Client: The target is an Hpt domain-containing protein from Noviherbaspirillum.

Target sequence: MTPPPVYRCCQPGLLFDAVDRDAVIFLDLAQVFHQETIARFDDIVRASAAGAFADMGYEAHSLKGTVGAVGATGLVQLLRDIETAGLEQRRPCTAEQLAQLQQQLQAARDDMAAFVATLQQPD

Starting nanobody, numbered sequentially: QVQLVESGGGLVQAGGSLRLSCAASGYPFGLLEMGWFRQAPGKEREGVAAMSVLDGSTLYADSVKGRFTISRDKGKNTVYLQMDSLKPEDTATYYCAADRFGSSFRGYEHWGQGTQVTVSS

The predicted pose of the binder on its target:
């Protein structure tokens, strides 16, 4: 029996349980997670650079919900901070925030991919 | 597929209130990111309110903060927009929108037909 993967950033099983362990629905949502975590990151970077702080905050809010669905608590806190910076403080992301966001989003995508692989293993 | 049906629009005097409803079907309701958008004639569609999937946190456009409240009833697969202290500039077609998650005020994948809200002076 192969030991389970070590998840570094999120808990993909939370989303799997939320869909009543329906692998077809989960695989569809995992694809959405992959696409949205890339697109929303790019949107946050663009809005921050353009001084569009309301848009930055709206995108951070949306991405916070996405990563929250997979239990990525560190990402949720980082995105809450970015959301507040945009919507309440009207300030850009720092370079360090963007680097941390990019790194943690990649780690979450890797965790999700590892979980998907466990669903596709034959018994 | 996701289907969204809005209701509750109408004509109201400035200062009045309306409650919009959006019934969702065709996908597990607890996994839908849902929100409200509006479009006035000759203007681009804009986000009004959104509710995050799973934790239920809310987001509002600055123009409606303190006046509008988004909520949901999971047992009825319905999201609501309570609109108080309505102003003539709130006149628009209001759309319910949904996505599986990860969407922003910039656009959603699934849309209702729209319901008209008209606020007279």
């Amino acid at each position: 029996m192969t030991p389970p993967p070590v998840y570094r950033c999120c808990q993909p099983g939370l989303l799997f349980d939320a869909v009543d362990r329906d692998a077809v629905i989960f695989l569809d949502l995992a694809q959405v997670f992959h696409q949205e975590t890339i697109a929303r990151f790019d949107d946050i970077v663009r809005a921050s650079a353009a001084g569009a702080f309301a848009d930055m905050g709206y995108e951070a809010h949306s991405l916070k919900g996405t990563v929250g669905a997979v239990g990525a608590t560190g990402l949720v806190q980082l995105l809450r901070d970015i959301e507040t910076a945009g919507l309440e403080q009207r300030r850009p992301c720092t370079a360090e925030q963007l680097a941390q966001l990019q790194q943690q989003l990649q780690a979450a995508r890797d965790d999700m991919a590892a979980f998907v692989a466990t669903l596709q293993q034959p018994d | 597929q996701v289907q969204l049906v809005e209701s509750g629009g109408g004509l109201v005097q400035a200062g009045g209130s309306l409650r919009l409803s959006c019934a969702a079907s065709g996908y597990p309701f607890g996994l839908l990111e849902m929100g409200w958008f509006r479009q006035a004639p000759g203007k681009e569609r804009e986000g009004v309110a959104a509710m995050s999937v799973l934790d239920g946190s809310t987001l509002y456009a600055d123009s409606v903060k303190g006046r509008f409240t988004i909520s949901r009833d999971k047992g009825k697969n319905t999201v609501y927009l309570q609109m108080d202290s309505l102003k003539p500039e709130d006149t628009a077609t209001y759309y319910c929108a949904a996505d599986r998650f990860g969407s922003s005020f910039r656009g959603y994948e699934h849309w209702g037909q729209g319901t008209q809200v008209t606020v007279s002076s």

Consultant: All structures and binding changes here are computed predictions rather than measurements.

Client: The binder's F29, in CDR1, has no lasting contact with the target. Could F to R at position 29 give a tighter hold?

Consultant: Yes, a tighter hold is predicted, and this becomes the working design. R29 forms a salt bridge with the target's D22 and lies against its I25, probably benefiting from a charge that phenylalanine lacks. The binder also repositions, gaining contact with the target's V32 but losing some with V19 and Y58.

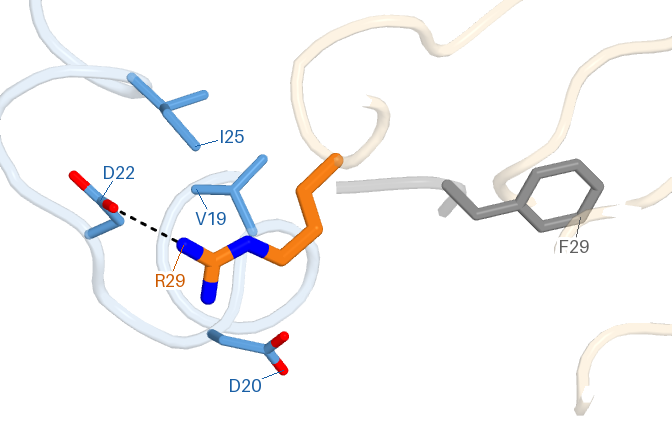
F to R at position 29 near the target's D22 and I25, with the old binder overlaid on the new pose, the old side chain gray, the new orange and target residues blue. These views use one predicted model apiece and draw its polar contacts as dashes; a bond that most other predictions lack is treated as absent in the text.

Client: With that arginine engaging the target's D22 and I25, does R to N at position 29 tighten or loosen the modelled complex?

Consultant: It loosens it, so arginine stays. N29 hydrogen-bonds to the target's D20 instead, and a short, neutral amide seems a poor substitute for the salt bridge.

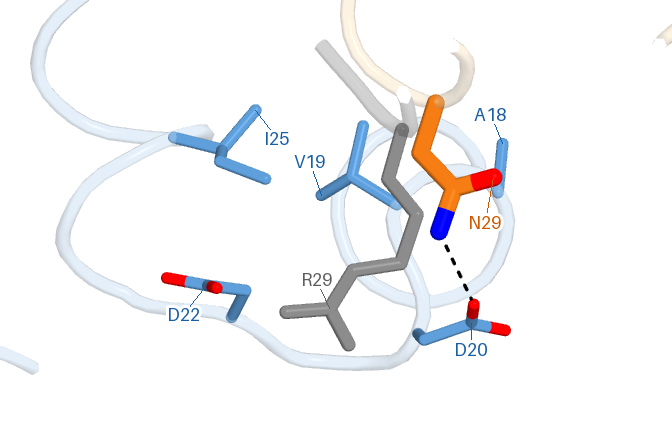
R to N at position 29, with the target's D20, D22 and I25.

Client: The next candidate combines R to V at position 29, G to V at position 30, R to T at position 100 and F to L at position 101. Besides R29's contacts, G30 grazes the target's I25 and L29, R100 pairs with its D28, and F101 nestles among its L29, V32, F33 and T66. Is this neutral for binding?

Consultant: No, it's predicted to be severely detrimental, and we drop it. No reliable bound arrangement emerges. Removing salt bridges while shrinking a hydrophobic anchor plausibly costs too much, though no single swap can be blamed.

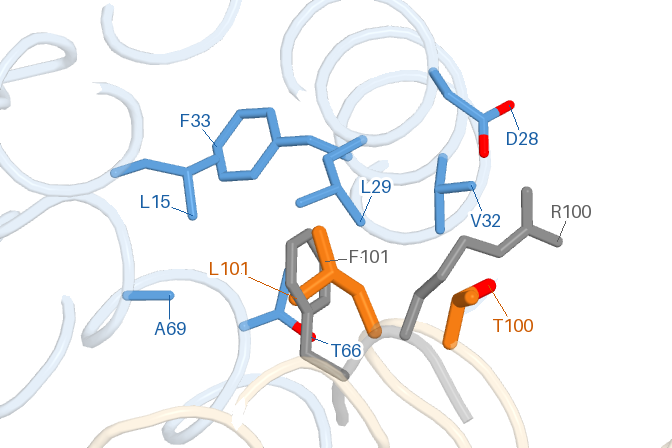
F to L at position 101 and R to T at position 100, with the target's D28, L29, V32, F33 and T66.

Client: The binder's E109, in CDR3, doesn't engage the target. Hypothetically, would E to D at position 109 make binding worse or better?

Consultant: Neither, by the prediction, so E109 stays. Aspartate keeps the charge and likewise makes no lasting contact.

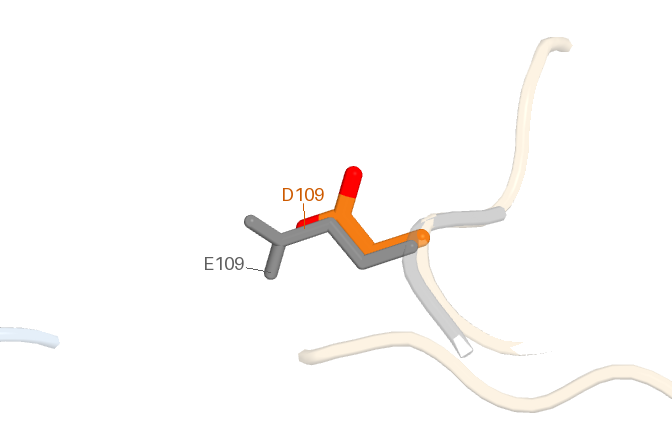
E to D at position 109, with no target residue close enough to draw.

Client: The binder's R106 pairs with the target's E59 but sits near its positive R40. Is the effect of R to K at position 106 on affinity positive, negative or null?

Consultant: Null, as modelled, and we keep arginine. Lysine preserves the E59 salt bridge, so either positive side chain appears to serve.

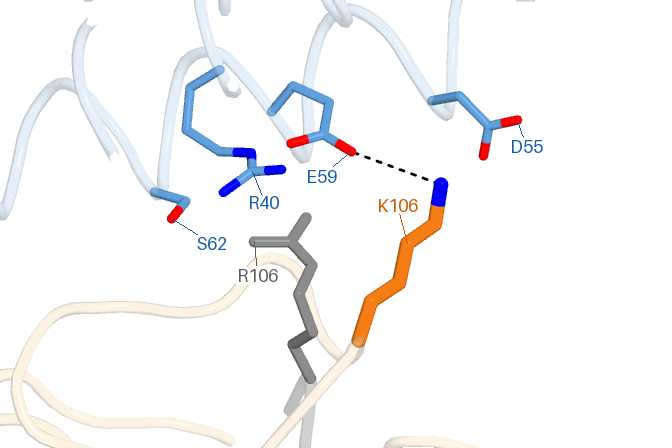
R to K at position 106, with the target's R40 and E59.

Client: The binder's L32 rests against the target's L29. Could L to W at position 32 strengthen the hold?

Consultant: No, the predicted hold is looser, so leucine stays. Tryptophan finds no stable contact, the binder moves, and its Y27 leaves the target's I25. The large ring probably doesn't fit.

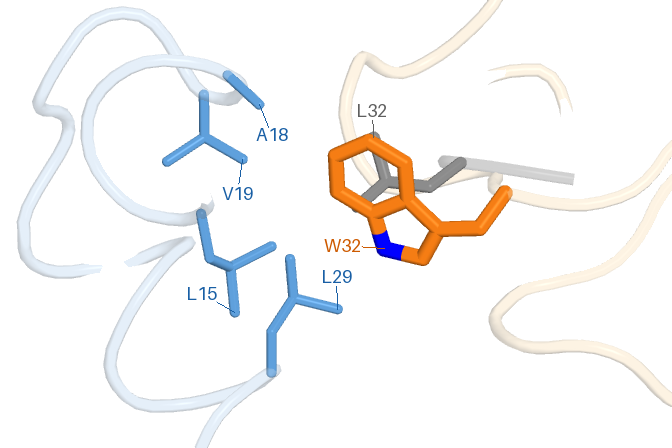
L to W at position 32, with the target's L15, V19 and L29.

Client: Now take Y to R at position 27, L to Y at position 54, S to Y at position 103 and R to L at position 106. Y27 touches the target's D22 and I25, L54 meets its A69, S103 brushes its S62, and R106 pairs with its E59. Does the modelled complex tighten or loosen?

Consultant: It loosens, and none of these carries forward. The binder settles differently: Y54 spreads over the target's G65, G68 and A69, while Y103 only skims its H61 and S62. R27 loses the tyrosine's contacts, and L106 touches the target's E59 without a charge to pair. Those losses may outweigh the gains, including a new salt bridge to the target's R90.

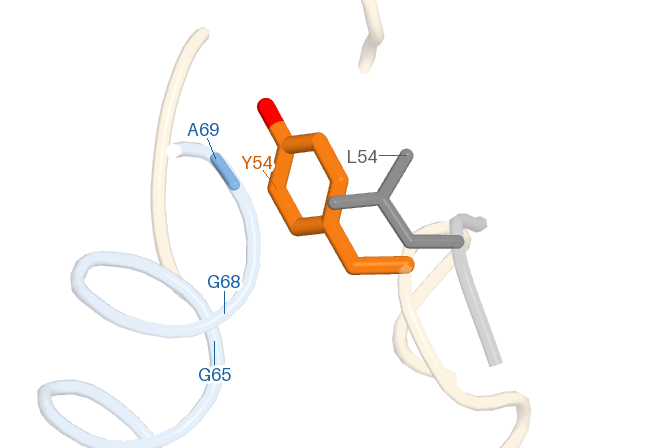
L to Y at position 54 beside the target's G65, G68 and A69, with the old binder overlaid on the new pose.

Client: The binder's S57, in CDR2, has no regular partner on the target. Is S to D at position 57 neutral for binding?

Consultant: No, it's predicted to be beneficial, and it joins the working design. D57 forms a salt bridge with the target's K64, likely exploiting a charge that serine leaves unmatched. The binder's R106 also gains a pairing with the target's E36.

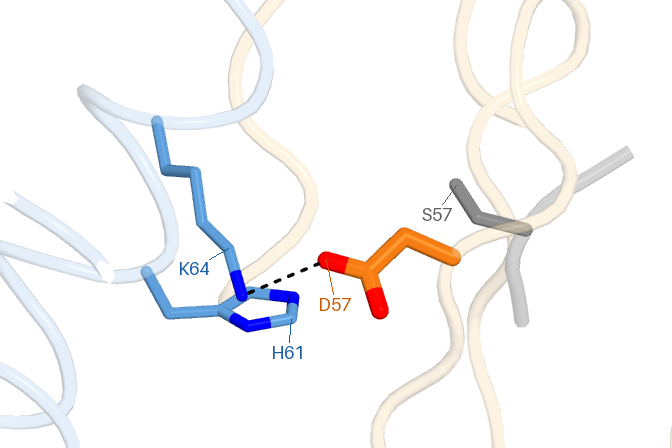
S to D at position 57, with the target's H61 and K64.

Client: Consider S to N at position 52, G to S at position 102 and G to D at position 107. Of these, only G102 touches the target, lightly, at S62 and T66. Would binding be worse or better?

Consultant: Better, in the prediction, and all three are kept. S102 sits against the target's S62 with a backbone hydrogen bond, N52 grazes its G65, and D107 has no firm partner. Contacts with the target's A18, E36 and R40 fall away. The closer fit at S62 may help, but the swaps' contributions can't be separated.

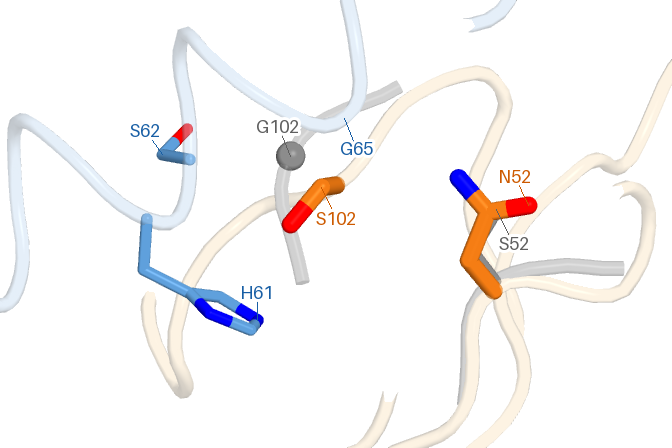
G to S at position 102 and S to N at position 52, with the target's H61, S62 and G65.

Client: The binder's L31 makes no lasting target contact at this stage. Is the effect of L to Y at position 31 positive, negative or null?

Consultant: The computed effect is null, so the working design stands. Tyrosine doesn't engage the target either, although the binder's Y27 gains a hydrogen bond to the target's D22.

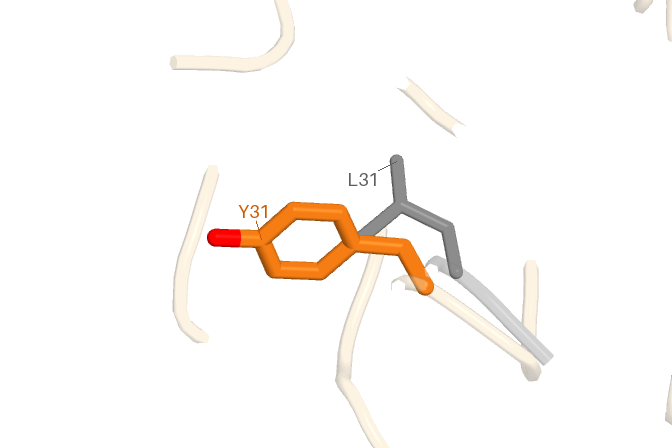
L to Y at position 31, with no target residue close enough to draw.

Client: The binder's G30 just brushes the target's I25 and L29. Could G to A at position 30 give a firmer grip?

Consultant: No, a looser one is expected, so glycine stays. Alanine still skims the target's I25, but the binder's R29 loses both D22 and I25 as partners. Glycine's small size or flexibility may let the loop position that arginine.

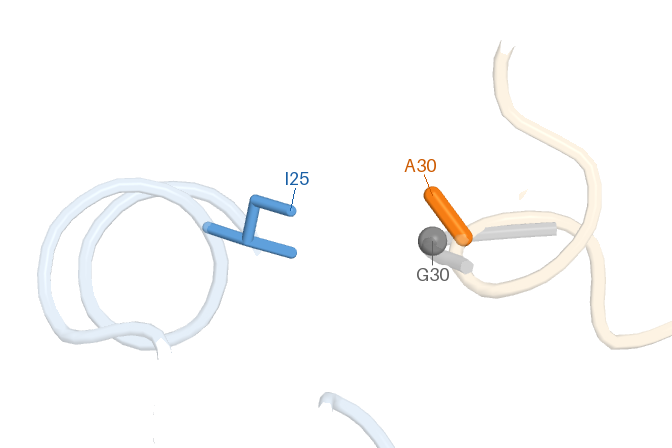
G to A at position 30, with the target's I25.

Client: The binder's D57 pairs with the target's K64. Does D to G at position 57 tighten or loosen the modelled complex?

Consultant: It loosens it, and we keep aspartate. Glycine loses the contact. Since both serine and glycine fare worse, the negative charge is probably what counts.

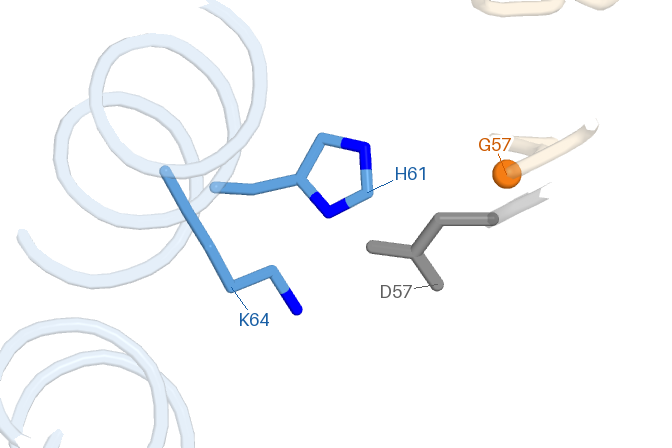
D to G at position 57, with the target's H61 and K64.

Client: The binder's S104 hydrogen-bonds to the target's backbone at Y58 and S62 and leans on Y58. Is S to A at position 104 neutral?

Consultant: No, it's beneficial in the model and enters the working design. Alanine gives up the hydroxyl but fits against both target residues. A small nonpolar group may suit this spot because burying it costs less than stripping water from a hydroxyl.

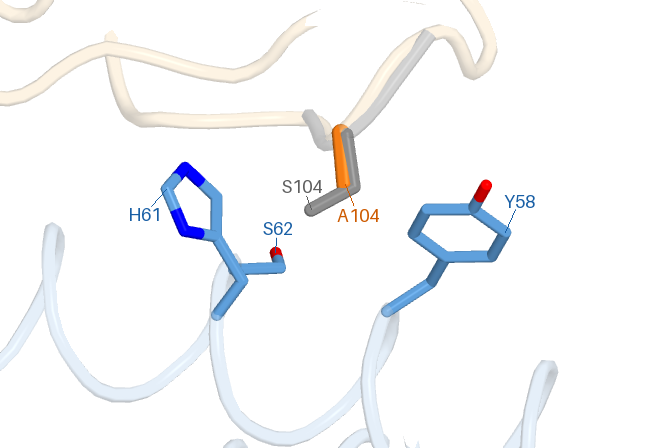
S to A at position 104, with the target's Y58 and S62.

Client: Next come L to I at position 32, L to W at position 54 and S to G at position 103. L32 lightly touches the target's L15, L29 and A69, L54 rests on its A69, and S103 grazes its S62. Would binding be worse or better?

Consultant: Much worse, as predicted, so all are discarded. W54 turns to the target's L15 and A18, I32 skims its G65 and A69, and G103 makes a backbone hydrogen bond to its S62. The binder's F101 loses the target's A69, and D57 ends up near the target's similarly charged E83. The reshaped side chains may disturb the hydrophobic fit, but the culprit is uncertain.

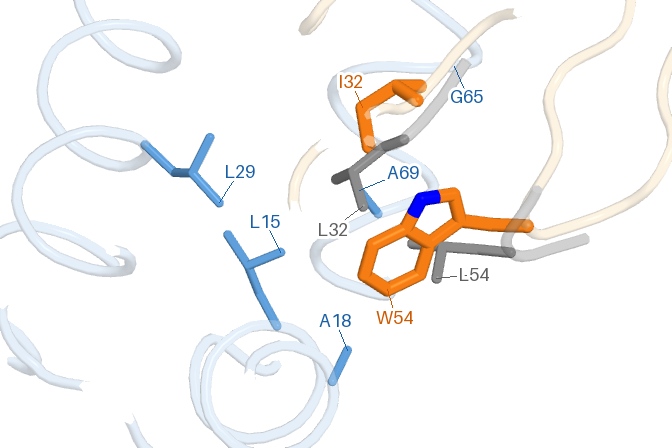
L to W at position 54 and L to I at position 32, with the target's L15, A18, G65 and A69.

Client: Take L to Y at position 31, E to G at position 33, V to L at position 53 and D to S at position 99. None of these residues holds a target contact. Is the effect on affinity positive, negative or null?

Consultant: Positive, in the prediction, and all are kept. The new residues don't engage the target either, so contacts alone don't explain it. Elsewhere, the binder's R100 gains the target's V32, F101 gains its L15, and S103 replaces S102 in hydrogen-bonding to its S62. The loops may settle differently. Y31 was neutral alone earlier, but no individual swap can take credit.

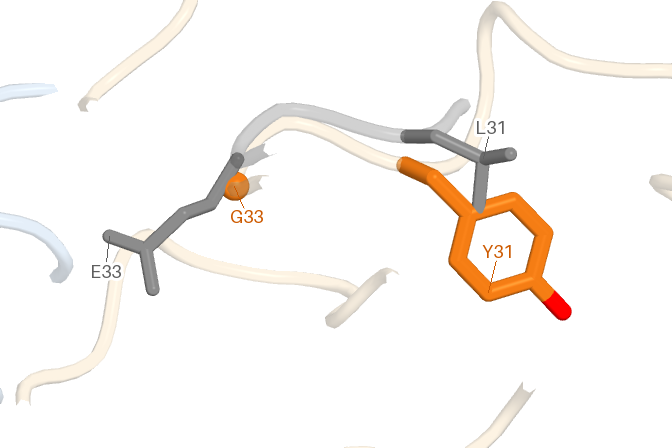
L to Y at position 31 and E to G at position 33, with no target residue close enough to draw.

Client: Which design is best overall?

Consultant: That last candidate, predicted to bind far better than the start.

Final sequence: QVQLVESGGGLVQAGGSLRLSCAASGYPRGYLGMGWFRQAPGKEREGVAAMNLLDGDTLYADSVKGRFTISRDKGKNTVYLQMDSLKPEDTATYYCAASRFSSAFRDYEHWGQGTQVTVSS

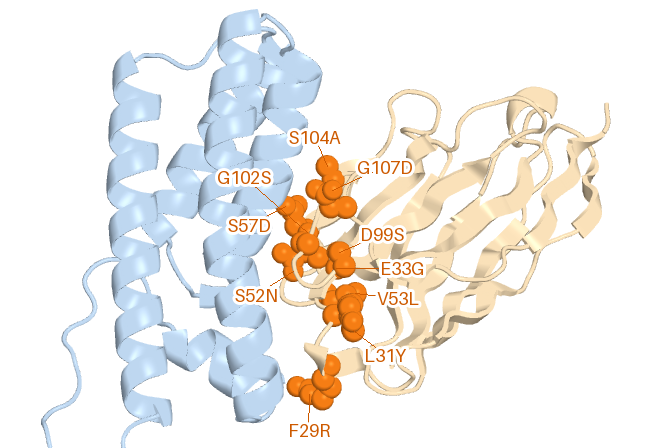
The whole final complex, with the target pale blue, the binder pale orange and side chains that differ from the start as orange spheres.

Client: What does this target want from a binder?

Consultant: The predictions favor a hydrophobic center with matched charges around it. In the final model, the binder's aromatic F101 sits among the target's L15, L29, V32, F33, T66 and A69. The binder's L54 covers the target's A69, while L59, F105 and the small A104 meet its Y58. The binder's S103 hydrogen-bonds to the target's R40 and S62.

Positive side chains suit binder positions 29, 100 and 106, which face the target's D20 (earlier D22), D28 and E59, respectively. Aspartate suits position 57, opposite the target's K64, and the binder's D107 ends up paired with the target's R40, though it isn't tested alone.

The predictions argue against removing the charges at binder positions 29 and 57, replacing glycine at 30, or putting a bulky ring at 32. Large aromatics at 54 also merit caution, although they appear only alongside other swaps.